Researcher: The target is a polyhydroxyalkanoic acid system protein from Pacificimonas, possibly one domain of it. Its site combines strands, helices and loops, with many hydrophobic side chains.

The target sequence is: MEKTFQQDVPHKLGKAEAKRRMEDGLPKLLSMLPGGRADHRWEGDAMLMDYAALGQSASARMEVLEDRVLVTITLGGMLAAMGDKIAGMLGRGTRDMLEDKRRPR

The starting minibinder is: DWEEAFSLLIEVAKEIAAKSGGYSDRFKDAVAEYLRVAKELLELARRGGEVTDADLDRIGSALLNVVVAFLQDVLKSPN

Structure prediction before any mutation:
Amino acid sequence: MEKTFQQDVPHKLGKAEAKRRMEDGLPKLLSMLPGGRADHRWEGDAMLMDYAALGQSASARMEVLEDRVLVTITLGGMLAAMGDKIAGMLGRGTRDMLEDKRRPR
Amino acid sequence: DWEEAFSLLIEVAKEIAAKSGGYSDRFKDAVAEYLRVAKELLELARRGGEVTDADLDRIGSALLNVVVAFLQDVLKSPN
Repeated sequence: MEKTFQQDVPHKLGKAEAKRRMEDGLPKLLSMLPGGRADHRWEGDAMLMDYAALGQSASARMEVLEDRVLVTITLGGMLAAMGDKIAGMLGRGTRDMLEDKRRPR
Repeated sequence: DWEEAFSLLIEVAKEIAAKSGGYSDRFKDAVAEYLRVAKELLELARRGGEVTDADLDRIGSALLNVVVAFLQDVLKSPN
């Protein structure tokens, strides 16, 4: 199970310059992270940043537009430990499909 | 488990804070708030309290603010 958090960040650089600054600067944030694995790549106009450590993971997708960057953060590993959330968040009734075990731990 | 997860988040926040020199006050403030929230949730987990969906929204929103503030610094910095 994952949770996402989203916000846009306005700029007046134009797409090409914004992408250039992001390529130069954003990987520095990854270099600050302790241990684990951190990488980044471009997918078209979006930079994808991934961090994983100790069974926990987070990722960011930053899509560059001419006048803003759309930031999406996904917390996968931390939320995977919310076994009780599986049964509840999908609405009602979904608990029967997951009753074979409650989640853990 | 929650204790292990929040302990990692605190370590992450401390490393970022230690390396935040030269970045904006907004970024430094966002990192400090993220660290504060992560510490609160670690203590909750250690006391056997329930980590709720709202608690995870708090830590996720705090993390988003860190990333947004860093991006703002990157987009403002000319090189």

How are its mutants compared?

Modeller: Each is set against the running best. All structures, and all verdicts on binding, are computed rather than measured.

Researcher: What does asparagine in place of Ser61 do, in the binder's third helix?

Modeller: It is predicted to bind about equally, so the start stays. Serine only grazes the target's Phe5, while asparagine rests against it, to no evident benefit.

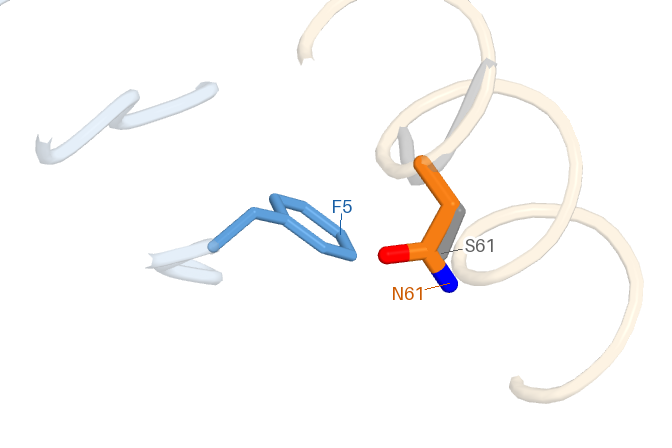
Asparagine in place of Ser61 beside target Phe5, with the old side chain gray, the new one orange and target residues blue. The close-ups each come from a single predicted structure, whose polar contacts are dashed; the description keeps to bonds found in a majority of the models.

Researcher: And glutamine in place of Val68 on that helix, with glutamate in place of Pro78 in the tail?

Modeller: A predicted loss. Glutamine keeps valine's contacts with target Gln7 and Val9 and adds a hydrogen bond to Gln7, while glutamate gives up proline's faint touch on target Arg21. A polar group may sit poorly beside Val9, but either mutation could be responsible.

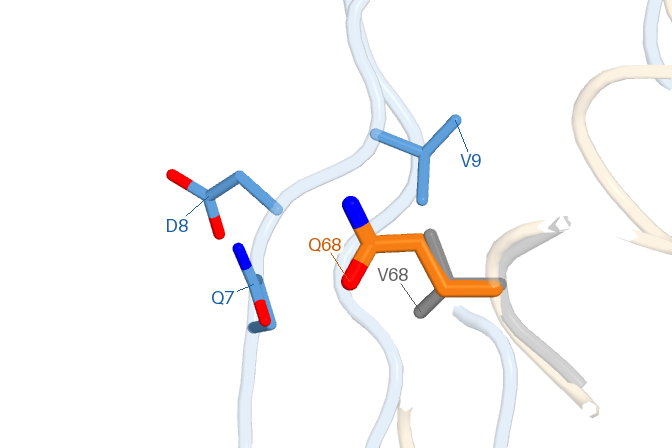
Glutamine in place of Val68, with target Gln7, Asp8 and Val9.

Researcher: What about methionine in place of Lys19, in the first helix, with tryptophan in place of Leu64, in the third?

Modeller: That mutant is predicted to bind far worse. Lysine lies against target Met32, and leucine against the strand residues Phe5, Gln6, Gln7 and Ile73. Tryptophan may be too bulky there, but the mutant cannot be placed reliably, so its contacts are unknown.

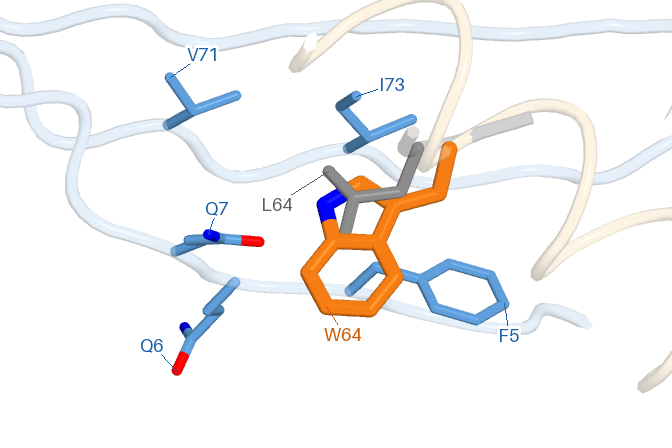
Tryptophan in place of Leu64, with target Phe5, Gln7 and Ile73.

Researcher: And tryptophan in place of the binder's Leu75, late in the third helix?

Modeller: Inferior by the score. Leucine nestles among target His11, Leu13, Ala18 and Met22. Tryptophan preserves the backbone hydrogen bond to target Arg21 but trades Ala18 and Met22 for Val9, Pro10 and Val69, suggesting that leucine fits the target's helix better.

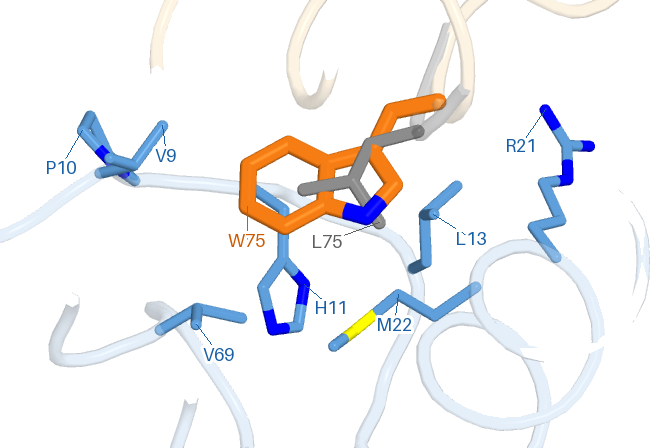
Tryptophan in place of Leu75, with target Val9, His11, Leu13 and Met22.

Researcher: How does serine in place of Leu64 fare?

Modeller: It is about level by the score. Leucine's packing disappears, but serine and binder Asn65 both hydrogen-bond to target Gln7. Those polar contacts may compensate.

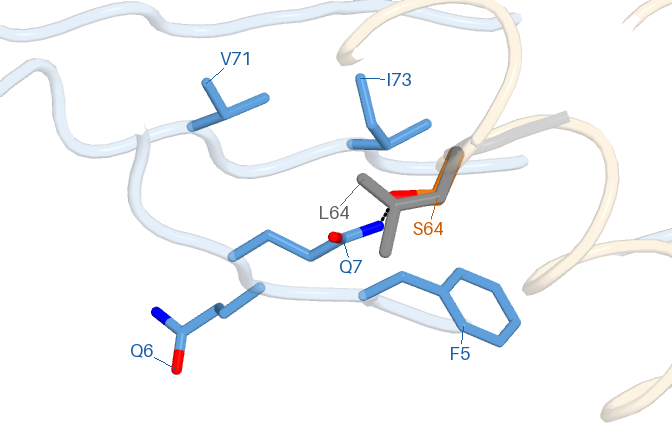
Serine in place of Leu64, with target Phe5, Gln7 and Ile73.

Researcher: What of alanine in place of Gly60 and tyrosine in place of Phe70, both in the third helix?

Modeller: The pair is predicted to bind worse. Alanine firms up glycine's marginal contacts with the target's Phe5 and Leu75. Phenylalanine lies across target Leu26, Lys28, Leu29 and Met32; tyrosine hydrogen-bonds to the backbone of target Gly25 but leaves Lys28 and Met32. That may be a poor trade, though alanine could share the blame.

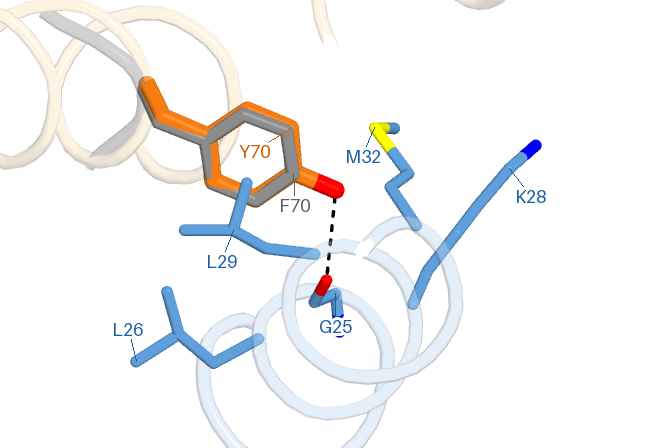
Tyrosine in place of Phe70, with target Gly25, Leu26, Lys28, Leu29 and Met32.

Researcher: And tyrosine in place of Trp2, in the first helix, with asparagine in place of Ser61?

Modeller: A predicted gain, and this becomes the running best. Tyrosine keeps tryptophan's contact with target Met82 and also reaches Lys85, while asparagine again meets target Phe5. Since asparagine alone is neutral, the gain probably comes from tyrosine or from the combination.

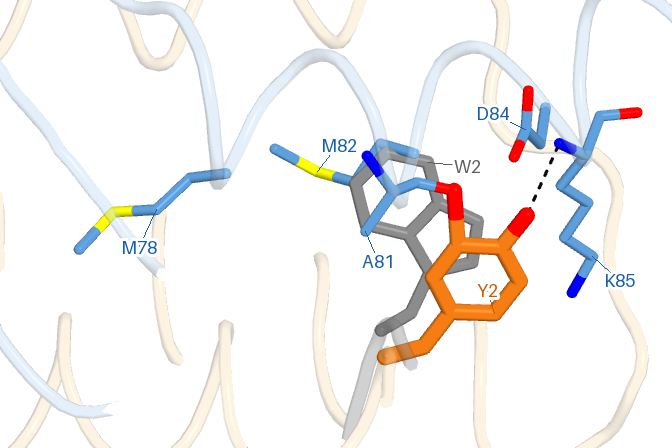
Tyrosine in place of Trp2, with target Met78, Met82 and Lys85.

Researcher: What about serine in place of Glu15, in the first helix, with glutamate in place of Lys76, in the third?

Modeller: This mutant is superior by the score, so both carry forward. Like the glutamate it replaces, serine touches target Pro34, but it also hydrogen-bonds to the backbone of Met32, and binder Lys19 gains a bond to the backbone of target Ser31. Position 76 only brushes target Arg21 either way. The new bonds are a plausible cause, though neither mutation is isolated.

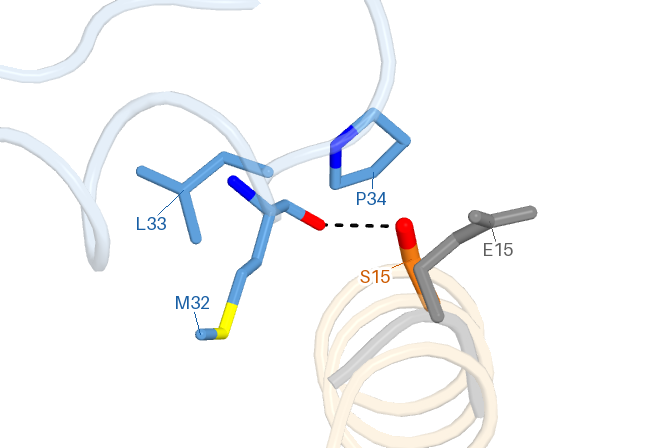
Serine in place of Glu15, with target Met32, Leu33 and Pro34.

Researcher: What happens with leucine in place of Phe70?

Modeller: A large predicted loss. Leucine retains target Leu26 and Leu29 but misses Lys28 and Met32, as tyrosine does, and contacts shift elsewhere. The broad, nonpolar phenyl ring seems particularly suited to spanning this target helix.

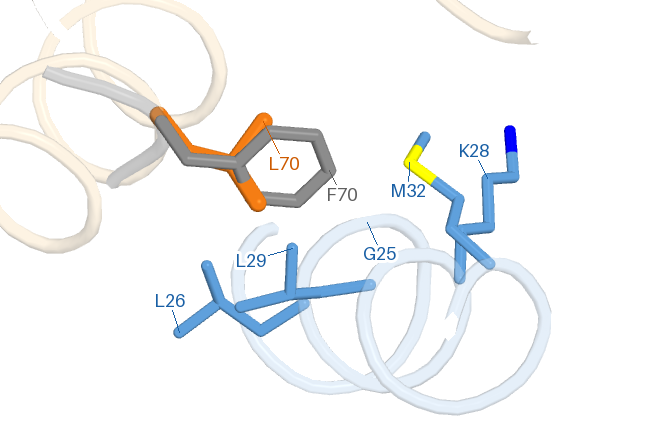
Leucine in place of Phe70, with target Leu26, Lys28, Leu29 and Met32.

Researcher: And glutamate in place of Ala30, in the second helix, with asparagine in place of Asp57, in the third?

Modeller: Predicted binding is essentially unchanged, and neither is kept. Position 30 has no stable target contact in either form. At 57, a salt bridge to target Lys3 becomes a hydrogen bond, which apparently suffices.

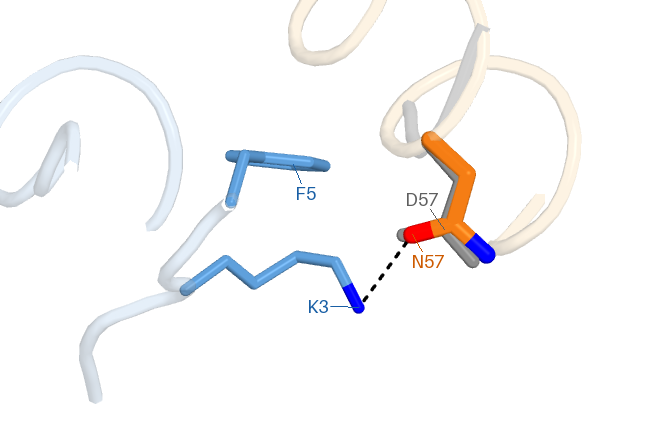
Asparagine in place of Asp57, with target Lys3 and Phe5.

Researcher: Suppose asparagine in place of Asp57 comes with tyrosine in place of Asn61?

Modeller: They roughly tie with the running best, which stays. The bridge to target Lys3 again becomes a hydrogen bond, and tyrosine leans on target Phe5 as Asn61 does. An aromatic ring seems to add little there.

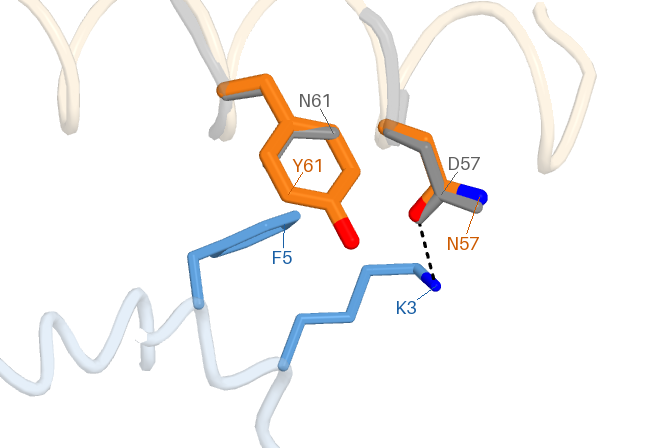
Asparagine in place of Asp57 and tyrosine in place of Asn61, with target Lys3 and Phe5.

Researcher: What about glutamine in place of Asp53, in the third helix, with glutamate in place of the terminal Asn79?

Modeller: Together they are predicted to bind worse. Glutamate turns a glancing contact with target Arg21 into a salt bridge, but glutamine loses the bridge to target Lys3, and binder Leu56 also parts from that lysine. The charge at 53 may matter more, although the two effects are not separated.

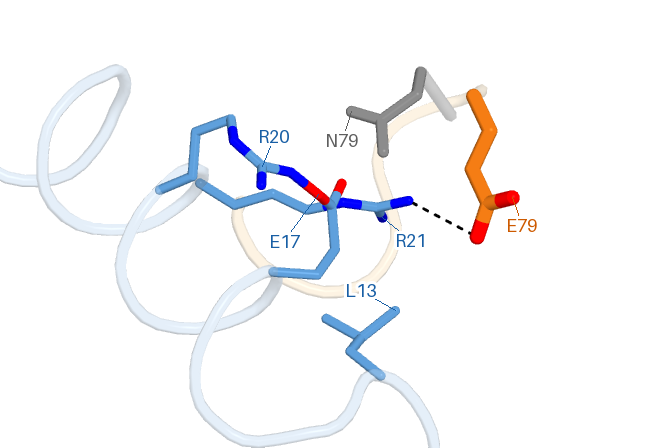
Glutamate in place of Asn79, with target Glu17, Arg20 and Arg21.

Researcher: And phenylalanine in place of Ala5, in the first helix, with tyrosine in place of Leu63, in the third?

Modeller: That pair is inferior by the score. Position 5 switches from target Met82 to Met78, while tyrosine keeps leucine's contact with the target's Leu75 and adds Ile73. These contacts do not explain the loss.

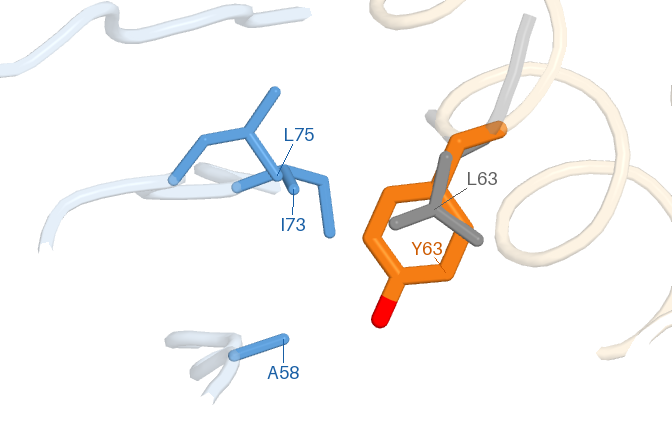
Tyrosine in place of Leu63, with target Ala58, Ile73 and Leu75.

Researcher: How about isoleucine in place of Ser15, with serine in place of the loop residue Glu50?

Modeller: They bring a predicted loss. Isoleucine still touches target Pro34 but has no hydroxyl to bond with the backbone of Met32. Neither residue at 50 engages the target steadily, so the missing bond is the likelier cause.

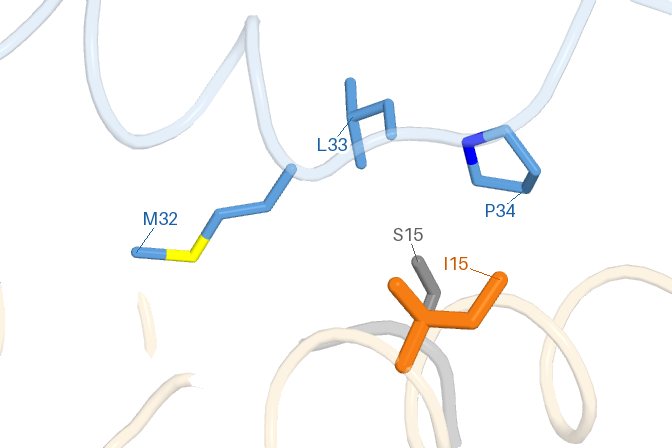
Isoleucine in place of Ser15, with target Met32, Leu33 and Pro34.

Researcher: What does alanine in place of Leu9 do, in the first helix?

Modeller: It is predicted to bind better and becomes the running best. Leucine touches target Met78, whereas alanine makes no lasting contact, so the contacts offer no direct explanation. Perhaps the smaller side chain lets its neighbours settle around that methionine.

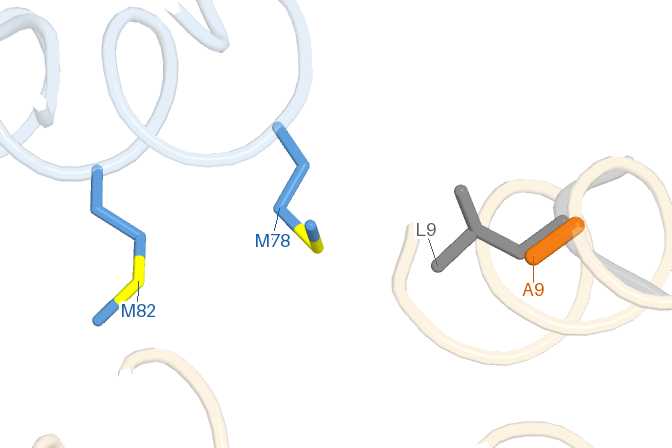
Alanine in place of Leu9, with target Met78 and Met82.

Researcher: And serine in place of the loop residue Thr52, with glutamate in place of Asp53?

Modeller: No appreciable predicted change, so neither carries forward. Position 52 still has no steady partner, and glutamate preserves the salt bridge to target Lys3. This fits charge mattering more than length at 53.

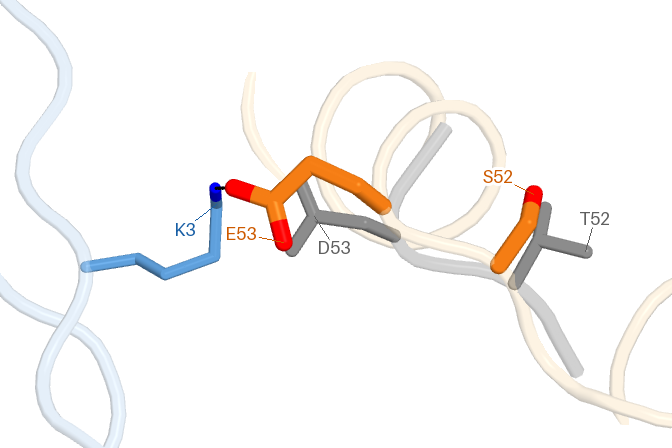
Glutamate in place of Asp53 and serine in place of Thr52, with target Lys3.

Researcher: What about methionine in place of Ala5?

Modeller: It is comparable by the score and is not kept. Alanine now touches target Gln56 and Met78, while methionine meets only Gln56, so its extra length appears to buy nothing.

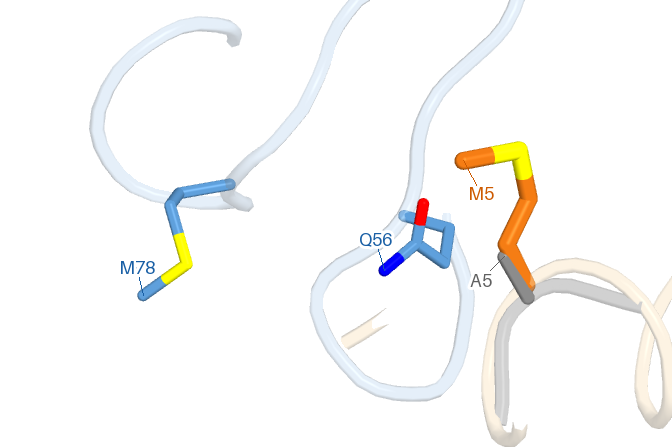
Methionine in place of Ala5, with target Gln56 and Met78.

Researcher: Which design is best overall?

Modeller: The one with tyrosine in place of Trp2, alanine in place of Leu9, serine in place of Glu15, asparagine in place of Ser61 and glutamate in place of Lys76. It is predicted to bind far better than the start, with a confidently modelled interface.

Its sequence is: DYEEAFSLAIEVAKSIAAKSGGYSDRFKDAVAEYLRVAKELLELARRGGEVTDADLDRIGNALLNVVVAFLQDVLESPN

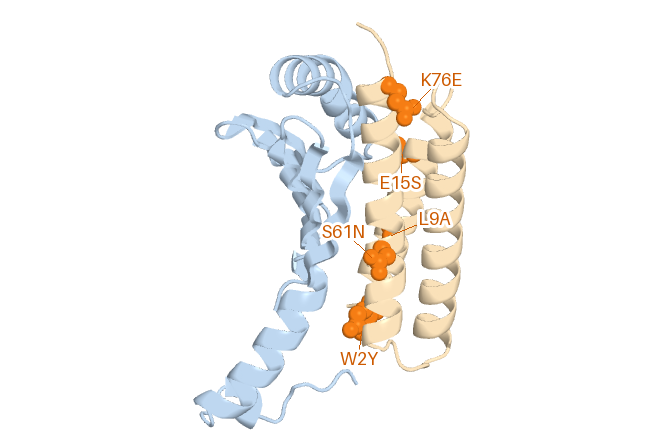
The final complex, with the target pale blue, the binder pale orange and side chains that differ from the start as orange spheres.

Researcher: So what does this target want from a binder?

Modeller: The predictions favor a hydrophobic face on the binder's third helix, with phenylalanine at 70 and leucine at 75 against the target's helices, supported by the binder's Val67, Val68 and Leu71. An acidic residue at 53 seems to suit target Lys3, whereas 57 tolerates asparagine, 61 accepts several side chains and 64 takes leucine or serine.

On the first helix, they favor alanine at 9 and, from paired mutations, tyrosine at 2 beside the target's methionines and serine at 15, bonding to the backbone of target Met32.

They disfavor leucine at 70 and tryptophan at 75. With less certainty, because each comes with a second mutation, they also argue against isoleucine at 15, glutamine at 53 or 68, tryptophan at 64 and tyrosine at 63 or 70.